Researcher: What is the target, and where does the binder sit?

Modeller: The target is bacterial 7,8-dihydroneopterin aldolase, an enzyme of folate biosynthesis. The site spans strand, loop and helical surfaces, with exposed aromatic rings and charged side chains. Every structure and binding outcome here is a computational prediction, not a measurement.

Researcher: The target sequence is: MIIKINEIQLFGYHGLYEEEKENGQNFIISLSIDIDYMDNNDKIENTLDYTKILNEVKDTFNQKRYNLIESLAVAISDNLMTNKKIKSLDISIKKESPPIDAKLSSVEVNLRKIR

The starting design, a helical minibinder of 87 residues, is: LEEQLRRLEEMIQRTEADIYRLPEERRALPRGDRRGRKAVRREMRQLQQQLQQLVRAKRQVERQMERQRSRNRSRSSRSSRNRNRNQ

Computed backbone of the complex, before any changes:
Amino acid sequence: MIIKINEIQLFGYHGLYEEEKENGQNFIISLSIDIDYMDNNDKIENTLDYTKILNEVKDTFNQKRYNLIESLAVAISDNLMTNKKIKSLDISIKKESPPIDAKLSSVEVNLRKIR
Amino acid sequence: LEEQLRRLEEMIQRTEADIYRLPEERRALPRGDRRGRKAVRREMRQLQQQLQQLVRAKRQVERQMERQRSRNRSRSSRSSRNRNRNQ
């Protein structure tokens, strides 16, 4: 079973450039989580609690500043993968306002973790 | 420890609400209000630093609670295991 949590918007100061460290920017995080199928009997404890997933993403995002969004992606995915129900995880992290002298909408990193 | 965790989660929630309120307040300021915009930027950084500290404190409490649960589990398991081994 695939559960998608799309476009989590978080504000932070991740980035290598001084402008990113000083001003911050929005980050867009999306998750695609593959879990083992289970009969959940309409009970949250028998399935993936997406509120706990969201809190783990937010806590990891806010606990430390990262120079590279690749490192942030690794940190978030590693912490999420401690949940044994997760078979595999795809994470996407986008920077909305990178200080690059070019016309672009975002810079995006994608990472896949498999149990 | 549960009371402490609940308190930290509440403070985190309030700090997050303030952080996501400030961009709206900044957009509402006149373009010529440089002092107001600078003040909002400074407050954003202060709130973000506070949020980071709160999250780190929450992680410490969570680790302490997990160690306590693991310790209690080991004590119970060790006692049960000793009885079974004497058979």

Each trial alters the incumbent, the best binder so far. What happens with Q to N at position 48?

Modeller: Binder Q48, in the second helix, rests against target Y13 and hydrogen-bonds to target N62. Predicted affinity rises, and this variant becomes the incumbent. Asparagine keeps the ring contact without the hydrogen bond, so the shorter amide may simply fit better.

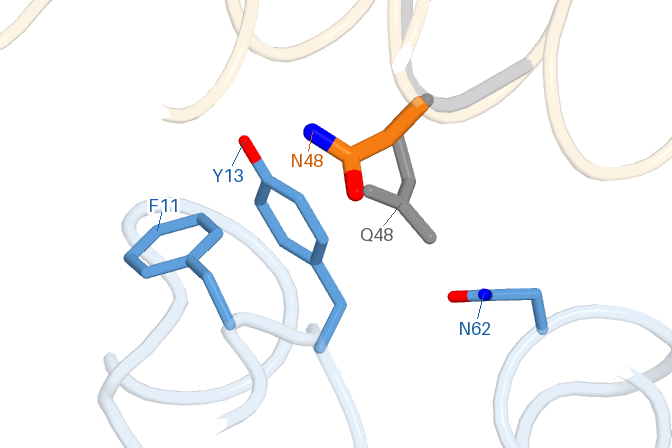
Q to N at position 48, with the old side chain gray, the new one orange, and target F11, Y13 and N62 blue. The close-ups each come from a single predicted structure, whose polar contacts are dashed; the text follows the consensus of the predictions, so the two can differ.

Researcher: And Y to F at position 20?

Modeller: Binder Y20, in the first helix, lies against target L10 and F11 and hydrogen-bonds to the latter's backbone. The variant ranks far worse, so tyrosine stays. Phenylalanine makes no lasting contact, suggesting that the hydroxyl holds the ring in place.

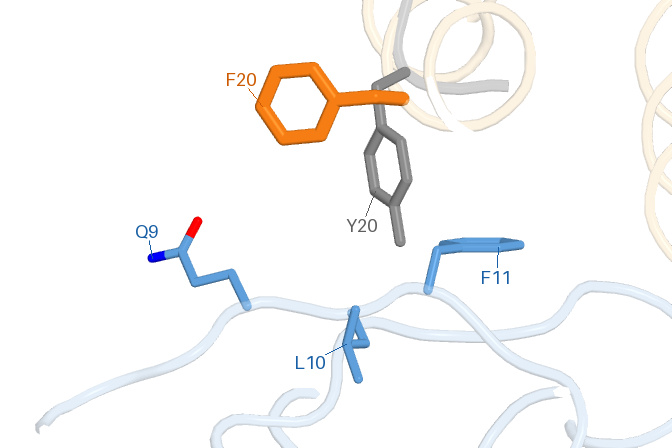
Y to F at position 20, with target Q9, L10 and F11.

Researcher: What about N to D at position 82?

Modeller: Binder N82, near the chain's end, has no stable contact with the target. The ranking hardly moves, and the incumbent stands. Aspartate finds no partner either, which probably explains the indifference.

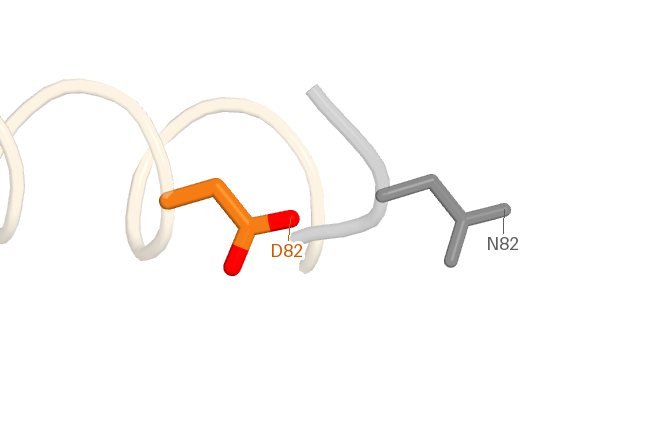
N to D at position 82, with the old binder overlaid on the new pose and no target residue close enough to draw.

Researcher: How about E to K at position 9, I to V at position 12 and R to A at position 35 together?

Modeller: The first two sit in the first helix and the third in the second, and none consistently touches the target. The combination ranks better, and all three are carried forward. The new residues make no regular contact either, so contacts don't explain the gain, and no single substitution can take the credit.

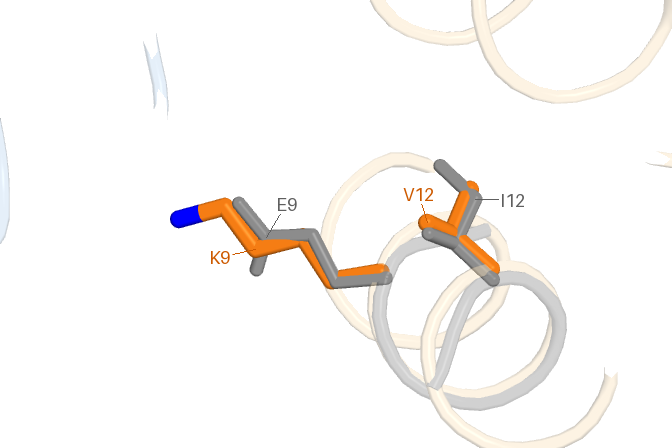
E to K at position 9 and I to V at position 12, with no target residue in drawing range.

Researcher: What does E to M at position 16 do?

Modeller: Binder E16, in the first helix, forms a salt bridge with target K58. Predicted affinity falls sharply, and glutamate is retained. The variant cannot be placed confidently on the target, plausibly because neutral methionine cannot supply the charge pairing.

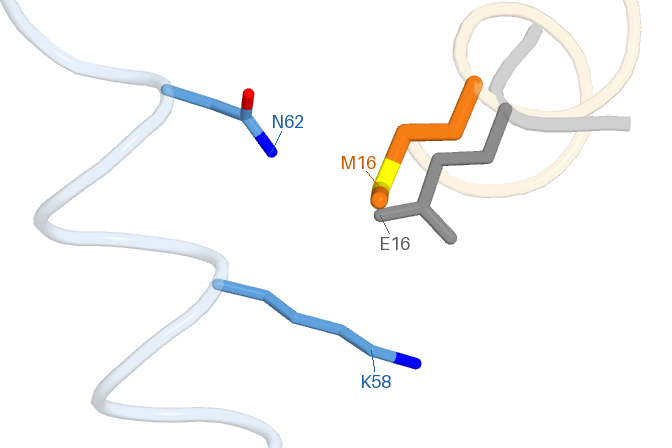
E to M at position 16, with target K58 and N62.

Researcher: And E to K at position 16?

Modeller: This replaces the same partner of target K58. It ranks far worse and is dropped. Again there is no reliable pose. Lysine could repel the target's lysine, but since methionine also fails, losing the acid is the likelier common cause.

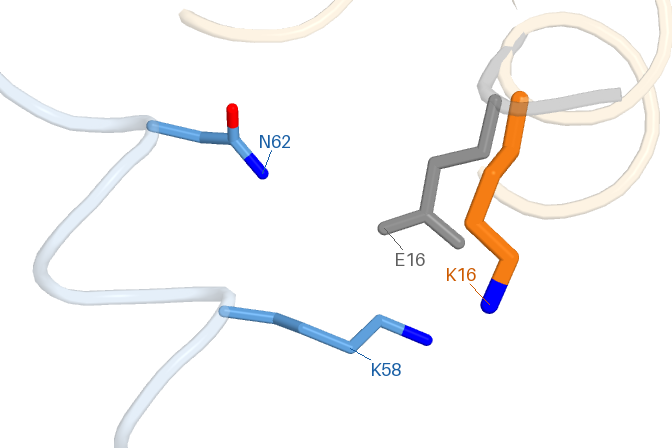
E to K at position 16, overlaid on the earlier design's pose, with target K58 and N62.

Researcher: What about R to Q at position 59?

Modeller: From the second helix, binder R59 makes a salt bridge with target E56 and leans on target D59. There is a large fall in predicted affinity, so arginine stays. Glutamine settles against target Q63 instead, apparently lacking the charge and reach to engage the acidic patch.

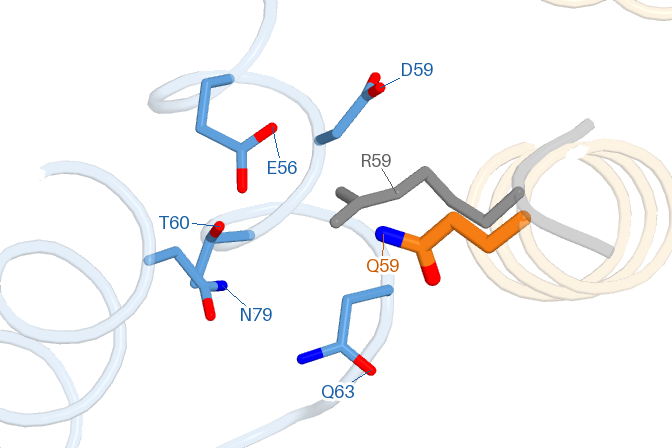
R to Q at position 59, with target E56, D59, T60, Q63 and N79.

Researcher: How does I to T at position 19 fare?

Modeller: Binder I19, in the first helix, sits against target F11. The substitution ranks worse and is not kept. Threonine only grazes the ring, although binder Q52 gains contact with target K64. A smaller, more polar side chain probably covers the aromatic surface less well.

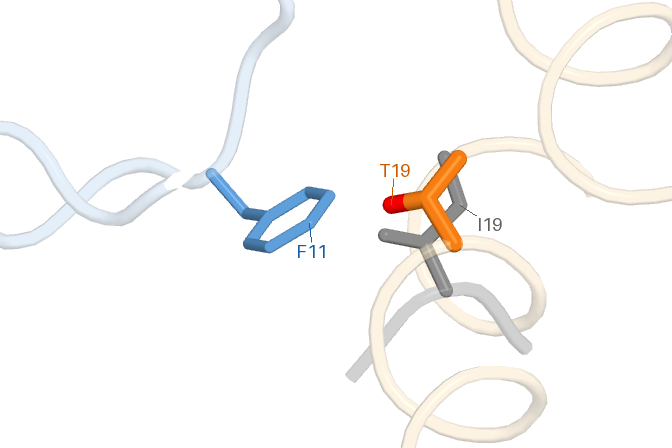
I to T at position 19, with target F11.

Researcher: And Y to L at position 20?

Modeller: The binder's tyrosine contacts target L10 and F11, including that backbone hydrogen bond. Predicted affinity falls, leaving the incumbent in place. Leucine holds no stable contact. The penalty is smaller than with phenylalanine, but both suggest that hydrophobic bulk alone is insufficient.

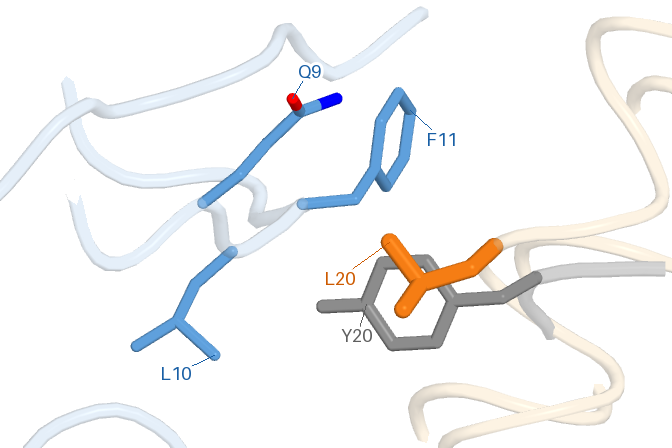
Y to L at position 20, with target Q9, L10 and F11.

Researcher: What happens with R to Q at position 45?

Modeller: Binder R45, in the second helix, lies against target Y13 and E22. Its backbone hydrogen-bonds to that tyrosine, and it engages the glutamate through both a salt bridge and a bond to the target backbone. The ranking is about level, so the incumbent remains. Glutamine preserves both hydrogen bonds and the ring contact, implying that the salt bridge is dispensable.

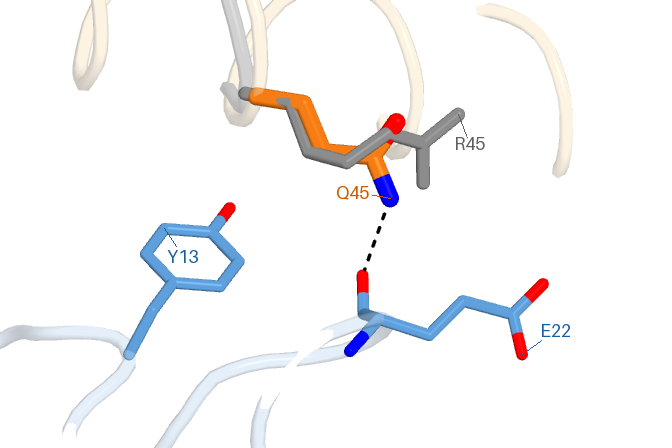
R to Q at position 45, with target Y13 and E22.

Researcher: How about R to E at position 56?

Modeller: Binder R56, in the second helix, hydrogen-bonds to the backbone of target Q63. This variant ranks worse and is set aside. Glutamate only brushes that residue. The cost could come from the lost bond or from adding negative charge near an acidic target helix.

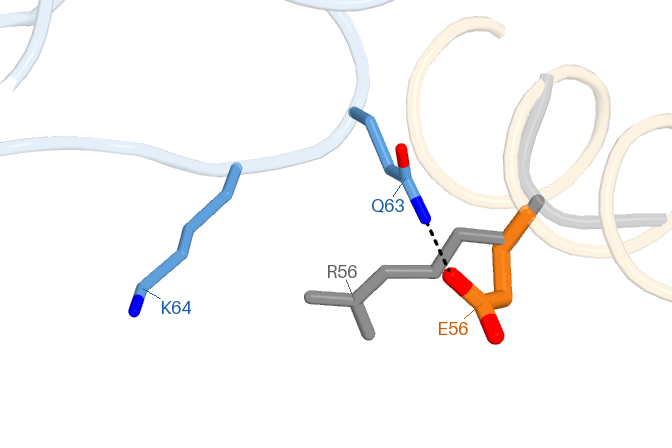
R to E at position 56, with target Q63 and K64.

Researcher: And E to Q at position 43?

Modeller: Binder E43 is in the second helix, without a regular target partner. Predicted affinity is essentially unchanged, and the substitution is not adopted. Glutamine has no partner either, so this charge seems unimportant to the interface.

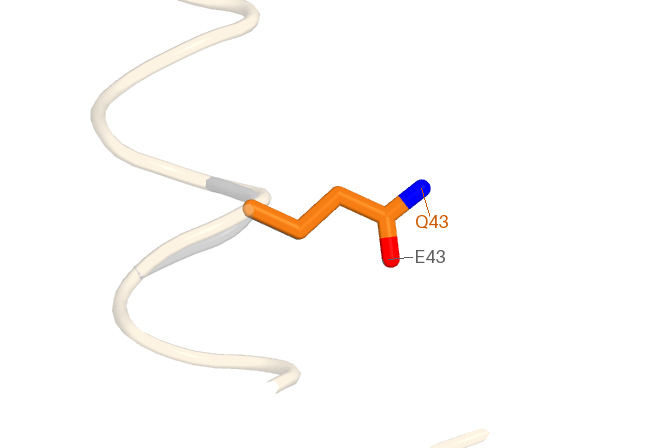
E to Q at position 43, with no target residue near enough to show.

Researcher: What does I to E at position 19 do?

Modeller: The binder's isoleucine rests on target F11. Predicted affinity falls steeply, so isoleucine stays. Glutamate just skims target F11 and Y13. Binder R45 gains a hydrogen bond to the backbone of target K21, but binder Y20 loses its packing and its hydrogen bond. A charge on this hydrophobic patch appears to unseat the neighbouring anchor.

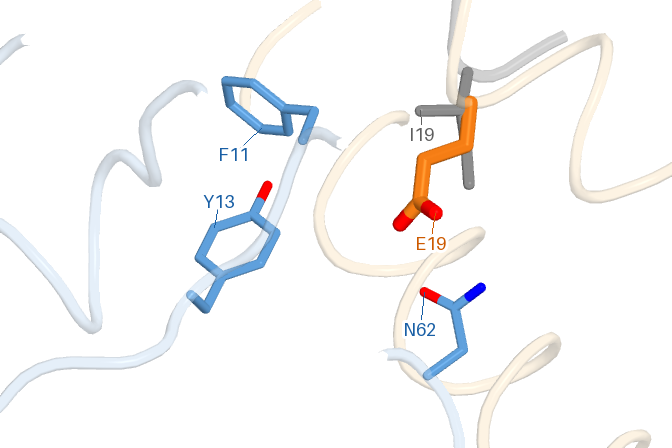
I to E at position 19, with target F11, Y13 and N62.

Researcher: What about P to V at position 23?

Modeller: Binder P23, in the first helix, makes no lasting target contact. The variant ranks better and becomes the incumbent. Valine meets target F11, binder R26 gains a hydrogen bond to the backbone of target N23, and binder R41 reaches target E22. Extra hydrophobic contact may help, as may freeing the helix from proline's backbone constraints.

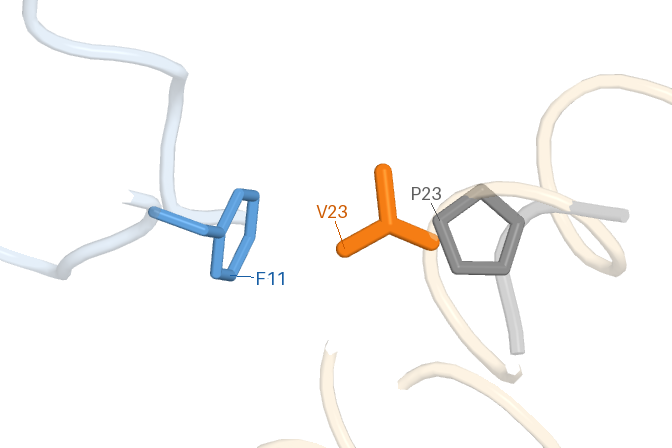
P to V at position 23, with target F11.

Researcher: And L to H at position 51?

Modeller: Binder L51, in the second helix, presses against target N62. Histidine ranks far worse and is discarded. No dependable pose emerges, so the reason is uncertain, but a rigid polar ring may fit poorly in leucine's space.

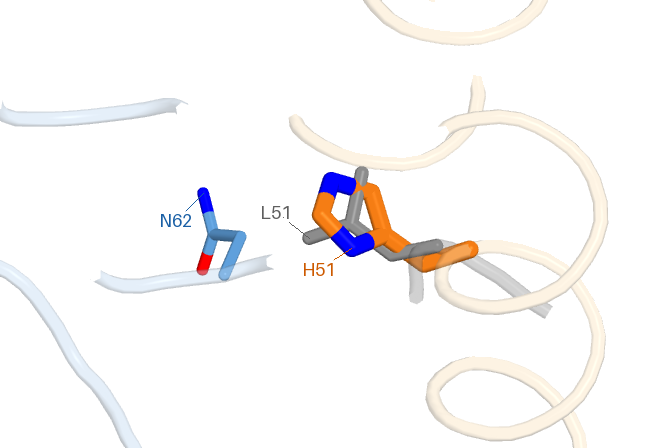
L to H at position 51, overlaid on the earlier design's pose, with target N62.

Researcher: What comes of combining Q to R at position 60, S to G at position 76 and R to L at position 85?

Modeller: All lie along the second helix without consistently touching the target. Predicted affinity holds about steady, and none is carried forward. The replacements also stay unengaged, consistent with positions outside the interface.

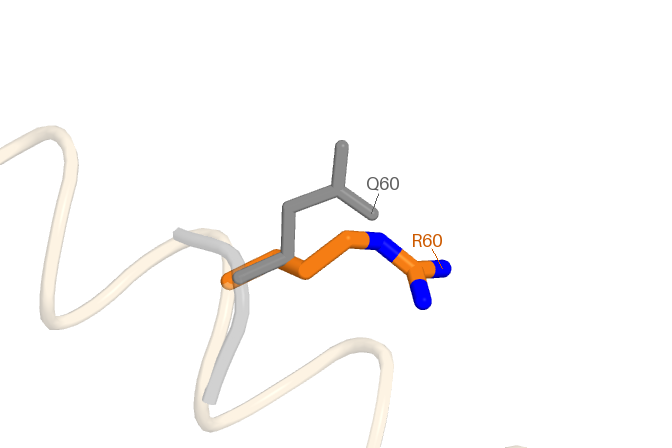
Q to R at position 60, with no target residue in drawing range.

Researcher: And Y to V at position 20, R to H at position 45 and V to H at position 55 together?

Modeller: Binder Y20 contacts target L10 and F11, binder R45 contacts target Y13 and E22, and binder V55, in the second helix, contacts target D59 and Q63. The trio ranks far worse, so the incumbent stands. The variant has no trustworthy placement. Losing tyrosine probably contributes, given the earlier trials, but the three effects cannot be separated.

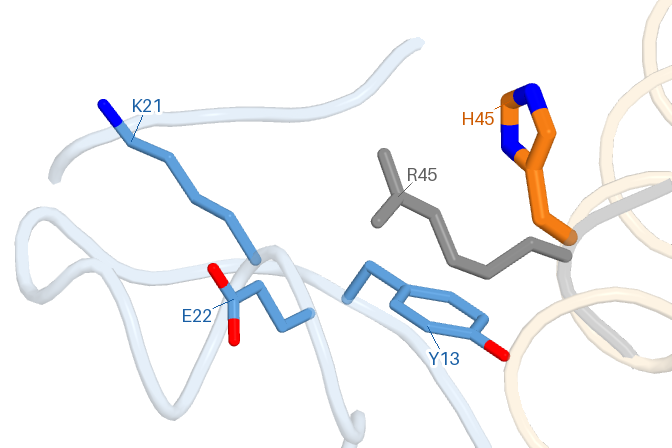
R to H at position 45, overlaid on the earlier design's pose, with target Y13, K21 and E22.

Researcher: How does E to K at position 62 fare?

Modeller: Binder E62, in the second helix, sits near the similarly charged target D59. The ranking is much the same, and glutamate stays. Lysine scarcely reaches that aspartate, while binder R59 loses its salt bridge to it, gaining a hydrogen bond to target T60 and contact with target Q63. Any relief of repulsion may be offset by this rearrangement.

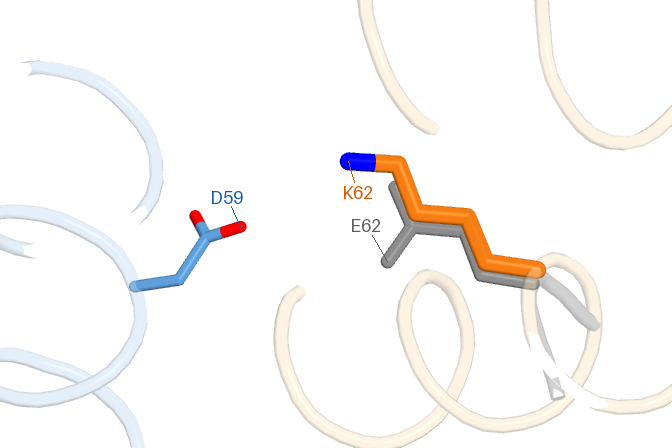
E to K at position 62, with target D59.

Researcher: What about R to S at position 56?

Modeller: The binder's arginine bonds to the backbone of target Q63. Predicted affinity barely changes, and the incumbent is retained. Serine hardly touches that residue. Binder R59 gains contacts with target T60 and Q63, binder R41 leaves target E22, and binder R45 loses its backbone bond to target Y13. Since serine is tolerated, glutamate's earlier penalty probably reflects its charge more than the missing bond.

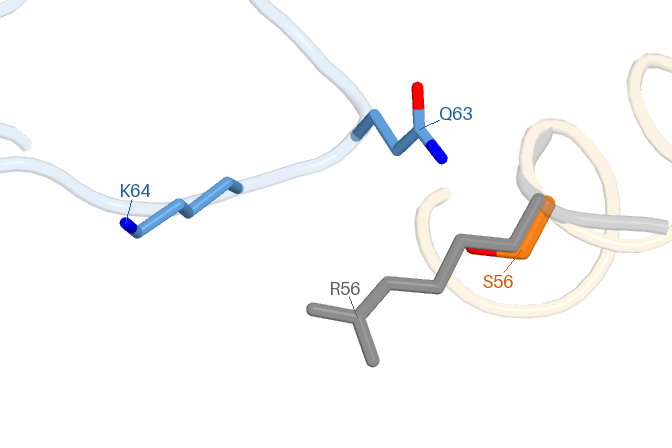
R to S at position 56, with target Q63 and K64.

Researcher: Which design is best overall?

Modeller: The incumbent carrying E to K at position 9, I to V at position 12, P to V at position 23, R to A at position 35 and Q to N at position 48. It ranks far better than the start, with a confidently predicted interface.

Its sequence is: LEEQLRRLKEMVQRTEADIYRLVEERRALPRGDRAGRKAVRREMRQLNQQLQQLVRAKRQVERQMERQRSRNRSRSSRSSRNRNRNQ

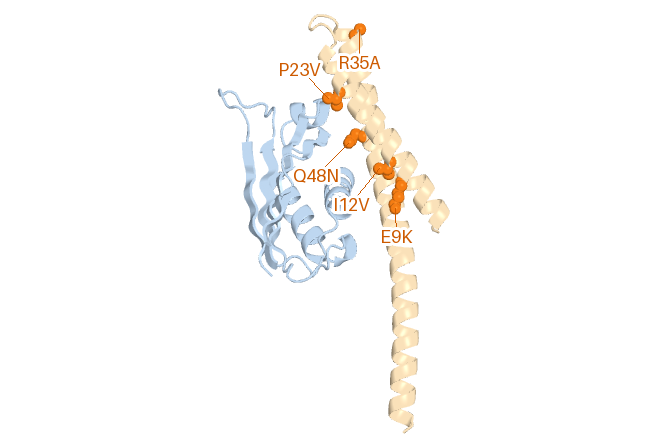
The final complex, with the target pale blue, the binder pale orange and side chains that differ from the start as orange spheres.

Researcher: So what does this target want from a binder?

Modeller: The predictions favor hydrophobic cover for target F11, from binder I19, V23 and the untested M44, with binder Y20 adding a hydrogen bond to the target backbone. They also favor complementary charges: binder E16 opposite target K58, and binder R59 opposite target E56 and D59. Between these patches, they prefer the short amide of binder N48 against target Y13, and the aliphatic binder L51 against target N62.

On the binder, glutamine is tolerated at position 45, serine at 56 and lysine at 62. The predictions argue against polar or acidic residues at 19, an acid at 56, histidine at 51, and giving up the glutamate at 16, the tyrosine at 20 or the arginine at 59.